The target is a YlxR domain-containing protein, with this sequence: MRTCVGCRVRAADSELLRVVLVGGDVVPDPRRRMPGRGAWLHPDERCLAKAEKRRAFPRALRAGGAVGVDALRAVLAGGADTGGGIGAGSSRAVEGNRKQVDPS

The binder is an antibody Fv, its heavy and light chains each numbered sequentially, and it starts as: VH: QVQLVQSGAEVKKPGASVKVSCKGSGYTFTNSWMHWVRQAPGQRLEWIGEILVLNGDARYNQKFKGRVTLTVDISASTAYMELSSLRSEDTAVYYCARADLLEPDMDIWGQGTLVTVSS VL: DVVMTQSPLSLPVTPGEPASISCRSSQSLVNPDGSTFLNWYLQKPGQSPQLLIYGASKRASGVPDRFSGSGSGTDFTLKISRVEAEDVGVYYCMQDLQLPPTFGQGTKVEIK

Predicted complex (target, then binder):
Amino acid sequence: MRTCVGCRVRAADSELLRVVLVGGDVVPDPRRRMPGRGAWLHPDERCLAKAEKRRAFPRALRAGGAVGVDALRAVLAGGADTGGGIGAGSSRAVEGNRKQVDPS
Amino acid sequence: QVQLVQSGAEVKKPGASVKVSCKGSGYTFTNSWMHWVRQAPGQRLEWIGEILVLNGDARYNQKFKGRVTLTVDISASTAYMELSSLRSEDTAVYYCARADLLEPDMDIWGQGTLVTVSS
Amino acid sequence: DVVMTQSPLSLPVTPGEPASISCRSSQSLVNPDGSTFLNWYLQKPGQSPQLLIYGASKRASGVPDRFSGSGSGTDFTLKISRVEAEDVGVYYCMQDLQLPPTFGQGTKVEIK
């Protein structure tokens, strides 16, 4: 069980997307293998918006300042198909996260 | 359609540097990692590093750290790999390959760039 | 680094017959949640690598169903149920659990 940093509701790890900080930007870690401190988010725009309003990412990720979320917003809005229609990846990656049981 | 087009073949002398370009099209360039992988003649594939296109944060195979620099130019939808202090062992085909942020497998590869290092 | 070992390194085949390629890793490629970080690539003559299989067993988009992957832990297998002439090339396994990602030696499949 993990807590979504957007809505603050506890959910099974498989329902949440792990995100990590890479060079000042919050990026998805759908395979849960990336090093560093992670945060957990329902993979939808509502919970992203709540996390932004609450400034949850700098706190949860132990960032020294503001963080970028543009890449995360883009993939949650359009999925992996934005610009790269072959991957069909947004639904596959979202389902993969919902089935994952543990972060690294 | 999604594709990666790399710059042309290069012939270099030992000690020189080479910079290979990789232009992406048909997808949202900033929603991806760009990987670089090389293949010396008759050898296995070897991963060089990756760069988050959005912000230029790069991670390198330790074997190449100090000689390789990965960069991106978002406005040109182009990634670059620069390898310095070239040796004959660096003769290889160099590939770029993209990985989507949500499906981070190297699923689209460039055509490859032959770099030949000889006296 | 995780060492990837393939066998055989050369695999002459007759079209229409099955083929099987083995890959072994020096460490487990499985997360506690059961996810497996083993990919298969095909490099056809004169071409760049193409992704065939990810997650040990999932076919990439556009890959024919005669290709299947299996295995877990440290032992993995790629199978081609009926080899076609277009399937010739070098097959590589790759682990994607730990940096750096690492590839096997390759298995050259060719028509005898």

The site combines a hydrophobic patch, including target V22, V27, P28 and V75, with a basic loop carrying target R31, R32 and R33. The heavy chain covers the patch, and both chains meet the loop. All structures and outcomes here come from computation, and none from experiment. Each candidate is compared with the reference, the best design so far.

## Light D96Y

Is light D96Y a stronger or weaker binder than the starting design?

Far weaker, by prediction. Light D96 holds target R33 through a salt bridge and a hydrogen bond from its own backbone. With tyrosine, the complex cannot be modelled reliably, perhaps because the bulky, neutral ring fits poorly beside the arginine.

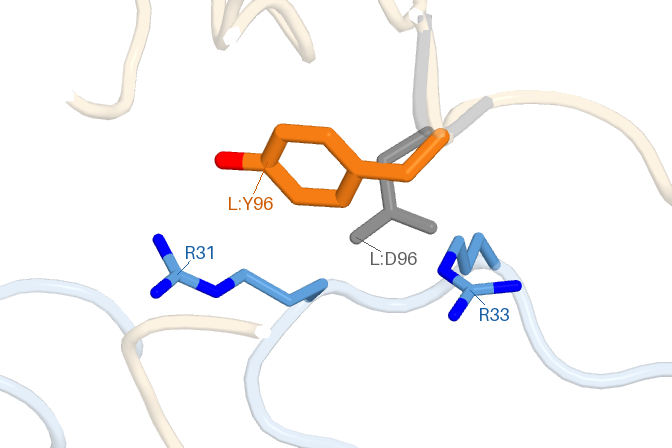
Light D96Y is overlaid on the reference pose, with the old side chain gray, the new one orange, and target R31 and R33 blue. Dashes in these pictures mark polar contacts in a single prediction; the text counts only contacts that most of the models share.

## Heavy D105I

Is heavy D105I worth synthesizing for tighter binding?

Probably not, as predicted binding looks unchanged. Isoleucine gives up the salt bridge to target R31, and light D96 loses its bridge to target R33. New contacts in the shifted pose, such as heavy L102 against target A80, may compensate.

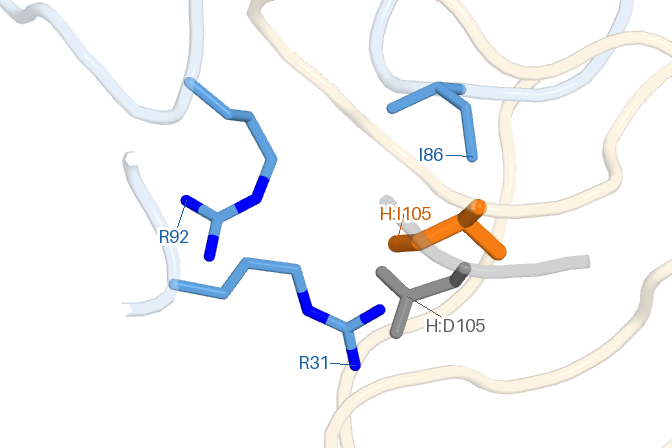
Heavy D105I is shown with target R31, I86 and R92.

## Light P32A

Does light P32A leave the target bound more firmly?

No, about as firmly in the model. Neither proline nor alanine keeps a contact with the target, and the rigidity of proline seems dispensable here.

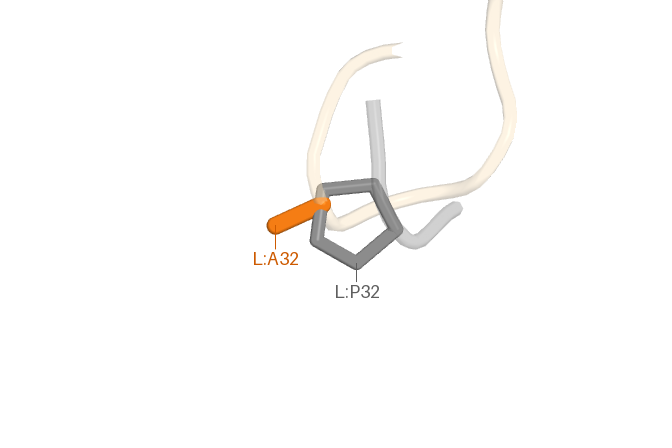
Light P32A is shown with the reference overlaid on the new pose and no target residue nearby.

## Heavy Y27N

What does heavy Y27N do to affinity?

It has no discernible predicted effect. The binder adopts a different pose, but neither the aromatic ring nor the small polar amide engages the target consistently.

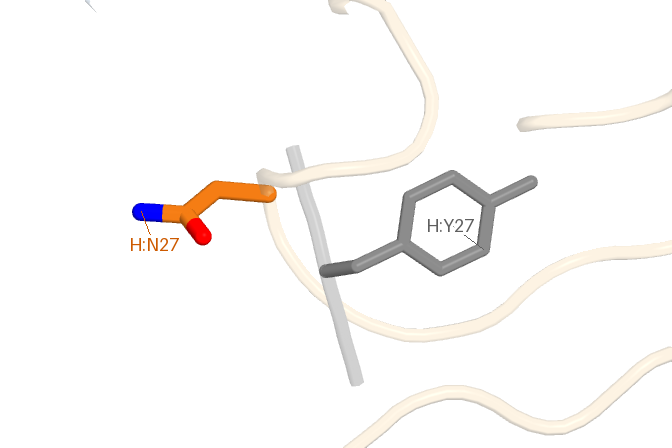
Heavy Y27N is shown with the reference overlaid on the new pose and no target residue in range.

## Heavy Y27M

Is heavy Y27M stronger or weaker than the reference?

Neither, it is computed to be about on par. Flexible methionine, like tyrosine, finds no lasting partner on the target.

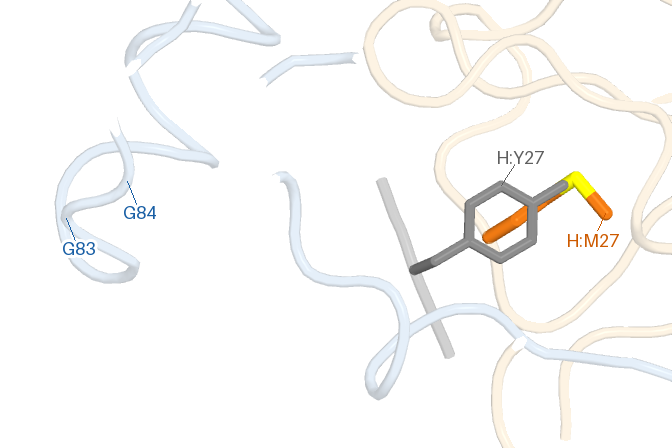
Heavy Y27M is shown with target G83 and G84.

## Heavy Y27L

Would heavy Y27L be worth making for a tighter grip?

Probably not, since modelled binding stays level. Leucine makes no stable contact either, which suggests that this position tolerates varied chemistry in the starting design.

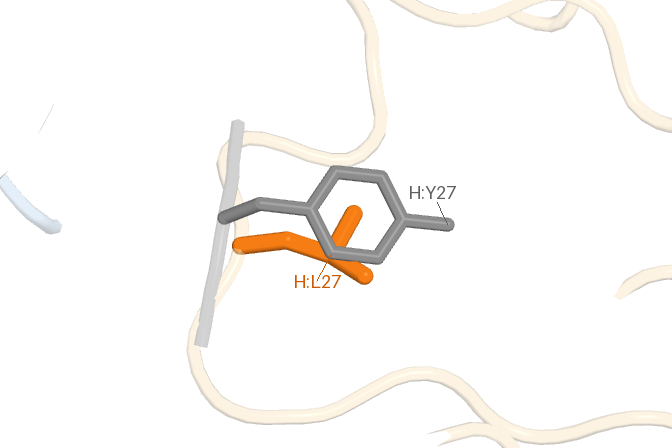
Heavy Y27L is shown with the reference overlaid on the new pose and no target residue close by.

## Heavy R59I

Is the target held more firmly with heavy R59I?

No, far less firmly, the prediction says. Heavy R59 only grazes target M34 and P35, yet isoleucine leaves no dependable pose. Such faint contacts do not explain so large a loss.

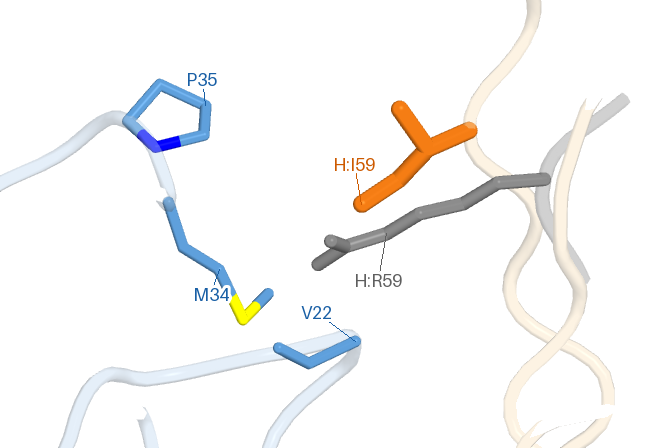
Heavy R59I is shown with target V22, M34 and P35.

## Heavy L54F

How does heavy L54F affect affinity?

Predicted affinity rises greatly. Leucine rests against target D25 and A71, and phenylalanine keeps both while reaching target D70. The larger ring probably spans the strand and helix more fully.

The shifted pose may help too: heavy Y27 now lies against target D81, and heavy R98 and D100 hydrogen-bond to that residue's backbone. This candidate becomes the reference.

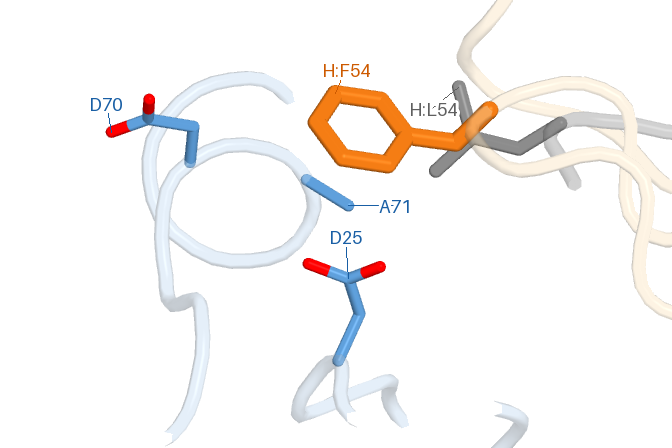
Heavy L54F is shown with target D25, D70 and A71.

## Light F37D

Does light F37D make a stronger or weaker binder?

Weaker, in the model. The phenylalanine lies against target R31 and R33, whereas aspartate forms a salt bridge with R31 alone. Light N31 also loses its hydrogen bond to the backbone of target R32. Arginines pack well on aromatic rings, and an opposite charge apparently cannot replace that surface.

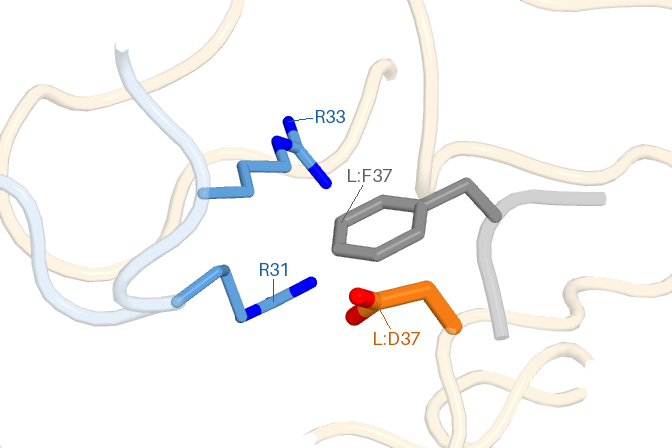
Light F37D is shown with target R31 and R33.

## Light S35I

If tighter binding is the goal, is light S35I worth synthesizing?

Probably not, as no change is predicted. Serine has no regular contact, and isoleucine only brushes target R31 and R32, likely burying too little surface to matter.

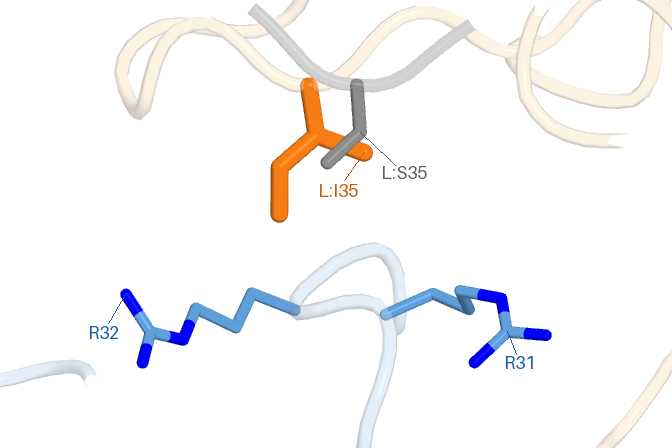
Light S35I is shown with target R31 and R32.

## Light D96E

Does light D96E hold the target more firmly than the reference does?

No, it is expected to hold far less firmly. Glutamate forms salt bridges with target R31 and R33, but the hydrogen bond from its backbone to R33 is gone. Heavy Y27 and R98 also lose hold of target D81. Since tyrosine fares badly here too, the short reach of aspartate seems to matter beyond its charge.

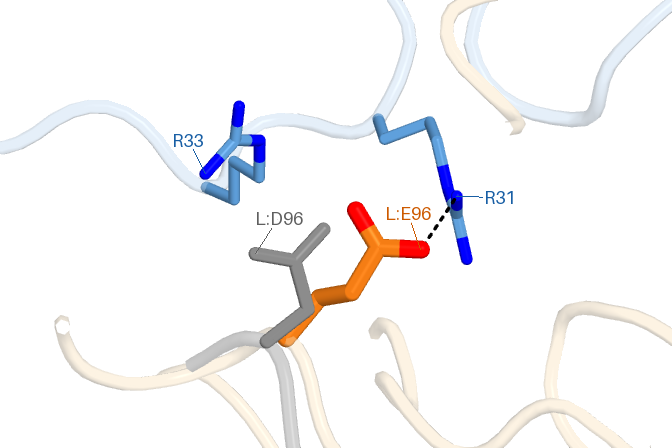
Light D96E is shown with target R31 and R33.

## Heavy L102V

What is the effect of heavy L102V on affinity?

Computed affinity falls sharply. Leucine nestles among target P28, V75, G79 and A80, while valine yields no trustworthy pose. Shorter and branched nearer the backbone, valine probably cannot fill this hydrophobic space.

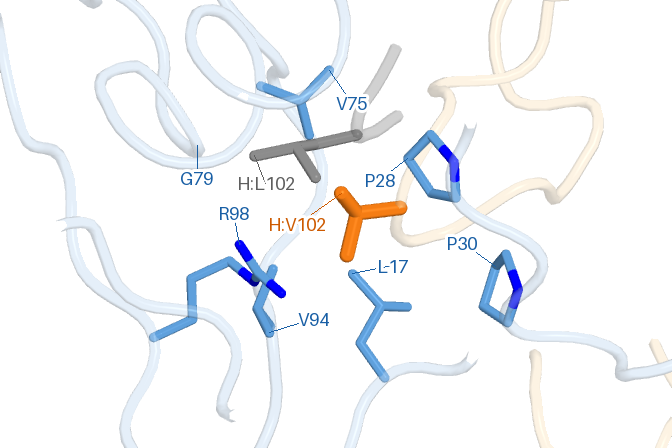
Heavy L102V is shown with target residues including L17, P28, P30, V75 and G79.

## Heavy I108Y

Is heavy I108Y a stronger or weaker binder?

Weaker, as modelled. Isoleucine sits against target G83, whereas tyrosine only skims target G83 and I86. Glycine allows a close approach to the backbone, and the ring may be too large to settle there.

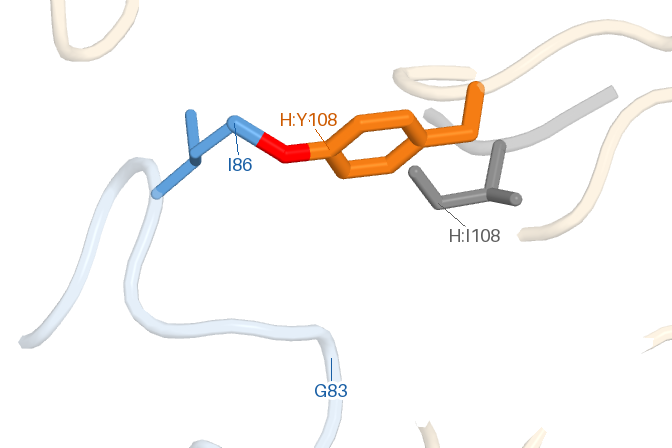
Heavy I108Y is shown with target G83 and I86.

## Heavy I108T

Is heavy I108T worth making to tighten binding?

Probably not, with predicted binding about the same. Threonine also loosens the contact with target G83, but heavy V2 moves against that glycine. This suggests that the trouble with tyrosine is its bulk.

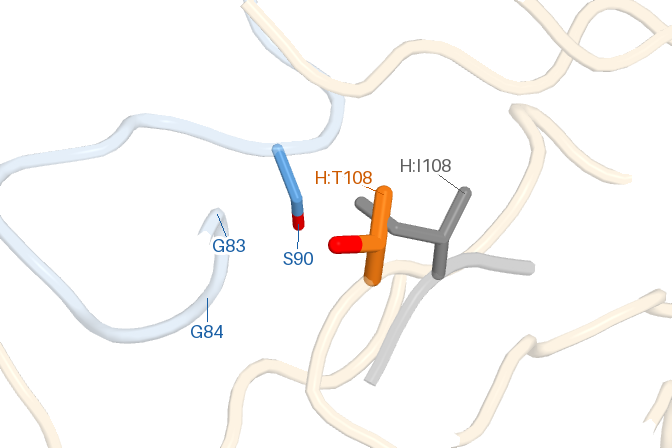
Heavy I108T is shown with target G83, G84 and S90.

## Light S61T

Does light S61T leave the target more firmly bound?

No, just as firmly, by prediction. A glancing contact with target G83 gives way to one with target I86, so the extra methyl group appears to add little.

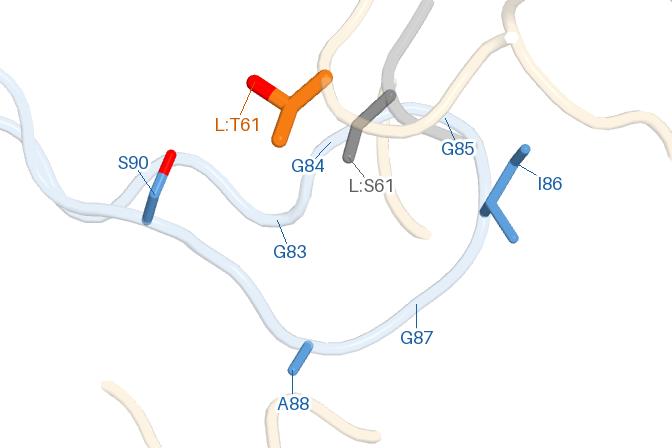
Light S61T is shown with target G83 through A88 and S90.

## Light P101Y

How does affinity respond to light P101Y?

Predicted affinity increases. Proline makes no persistent contact, and tyrosine only just reaches target R33. However, light D96 now packs against that arginine, and heavy V2 against target G83, so the benefit may come indirectly from better seating. This candidate becomes the reference, with heavy L54F retained.

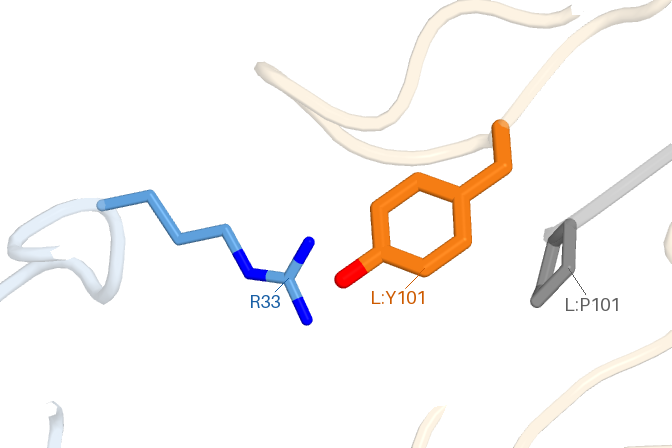
Light P101Y is shown with target R33.

## Heavy W33F

Is heavy W33F stronger or weaker than this reference?

Far weaker, the model says. Tryptophan presses against target V22 and M34, and phenylalanine gives no reliable pose. The smaller ring probably cannot cover the same nonpolar surface.

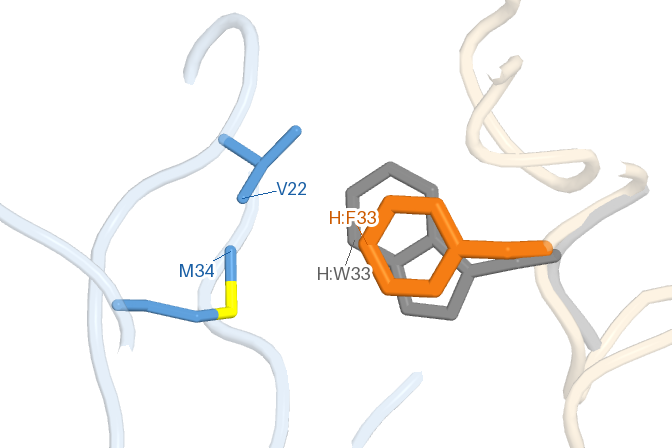
Heavy W33F is overlaid on the reference pose with target V22 and M34.

## Light D33Y

Would light D33Y be worth synthesizing for tighter binding?

Probably not, because computed binding looks unchanged. The salt bridge to target R32 is exchanged for packing against target R32 and W40, while heavy V2 and light D96 lose their packing. The gains and losses seem to cancel, and the reference stays.

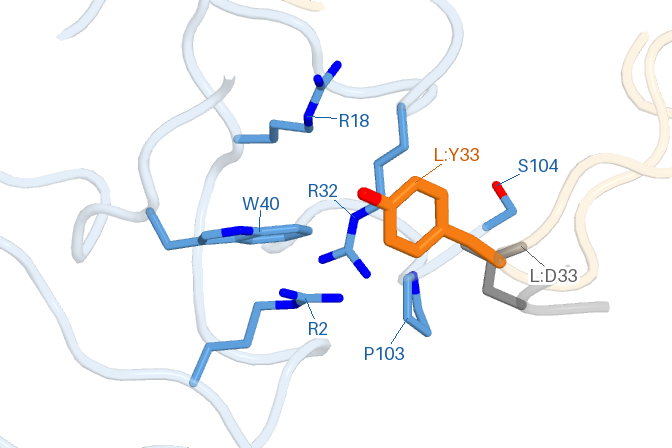
Light D33Y is shown with target residues including R18, R32 and W40.

## What the target wants

The best design overall is heavy L54F/light P101Y, predicted to bind far better than the start: VH: QVQLVQSGAEVKKPGASVKVSCKGSGYTFTNSWMHWVRQAPGQRLEWIGEILVFNGDARYNQKFKGRVTLTVDISASTAYMELSSLRSEDTAVYYCARADLLEPDMDIWGQGTLVTVSS VL: DVVMTQSPLSLPVTPGEPASISCRSSQSLVNPDGSTFLNWYLQKPGQSPQLLIYGASKRASGVPDRFSGSGSGTDFTLKISRVEAEDVGVYYCMQDLQLPYTFGQGTKVEIK

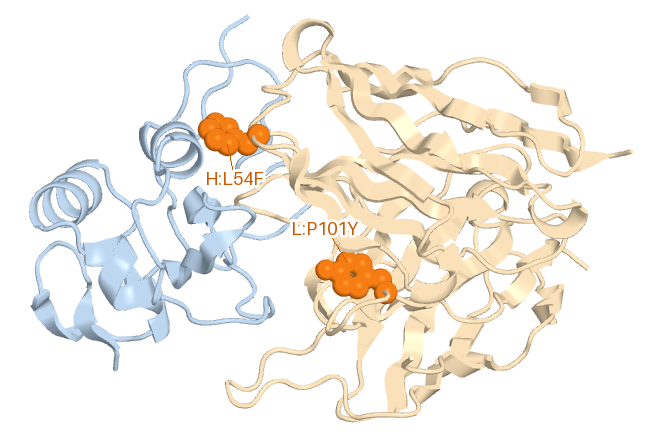
The final complex has the target pale blue and the binder pale orange, with heavy L54F and light P101Y as orange spheres.

On and around the hydrophobic patch, the predictions favor large nonpolar side chains: tryptophan at heavy 33 against target V22 and M34, leucine at heavy 102 against target P28 and V75, and phenylalanine at heavy 54 across target D25, D70 and A71. Heavy L52 and L101 add packing and heavy N55 adds hydrogen bonds, though no candidate tests them.

At the basic loop, they favor fit as well as charge: aspartate at light 96 on target R33, phenylalanine at light 37 against target R31 and R33, and tyrosine nearby at light 101. The salt bridges from heavy D105 and light D33 can each be traded for other contacts without predicted cost.

The predictions argue against shrinking heavy W33 or L102, enlarging light D96 or heavy I108, swapping light F37 for an acid, or replacing heavy R59 with isoleucine. At closely fitted positions, even a conservative substitution can bring a large predicted loss.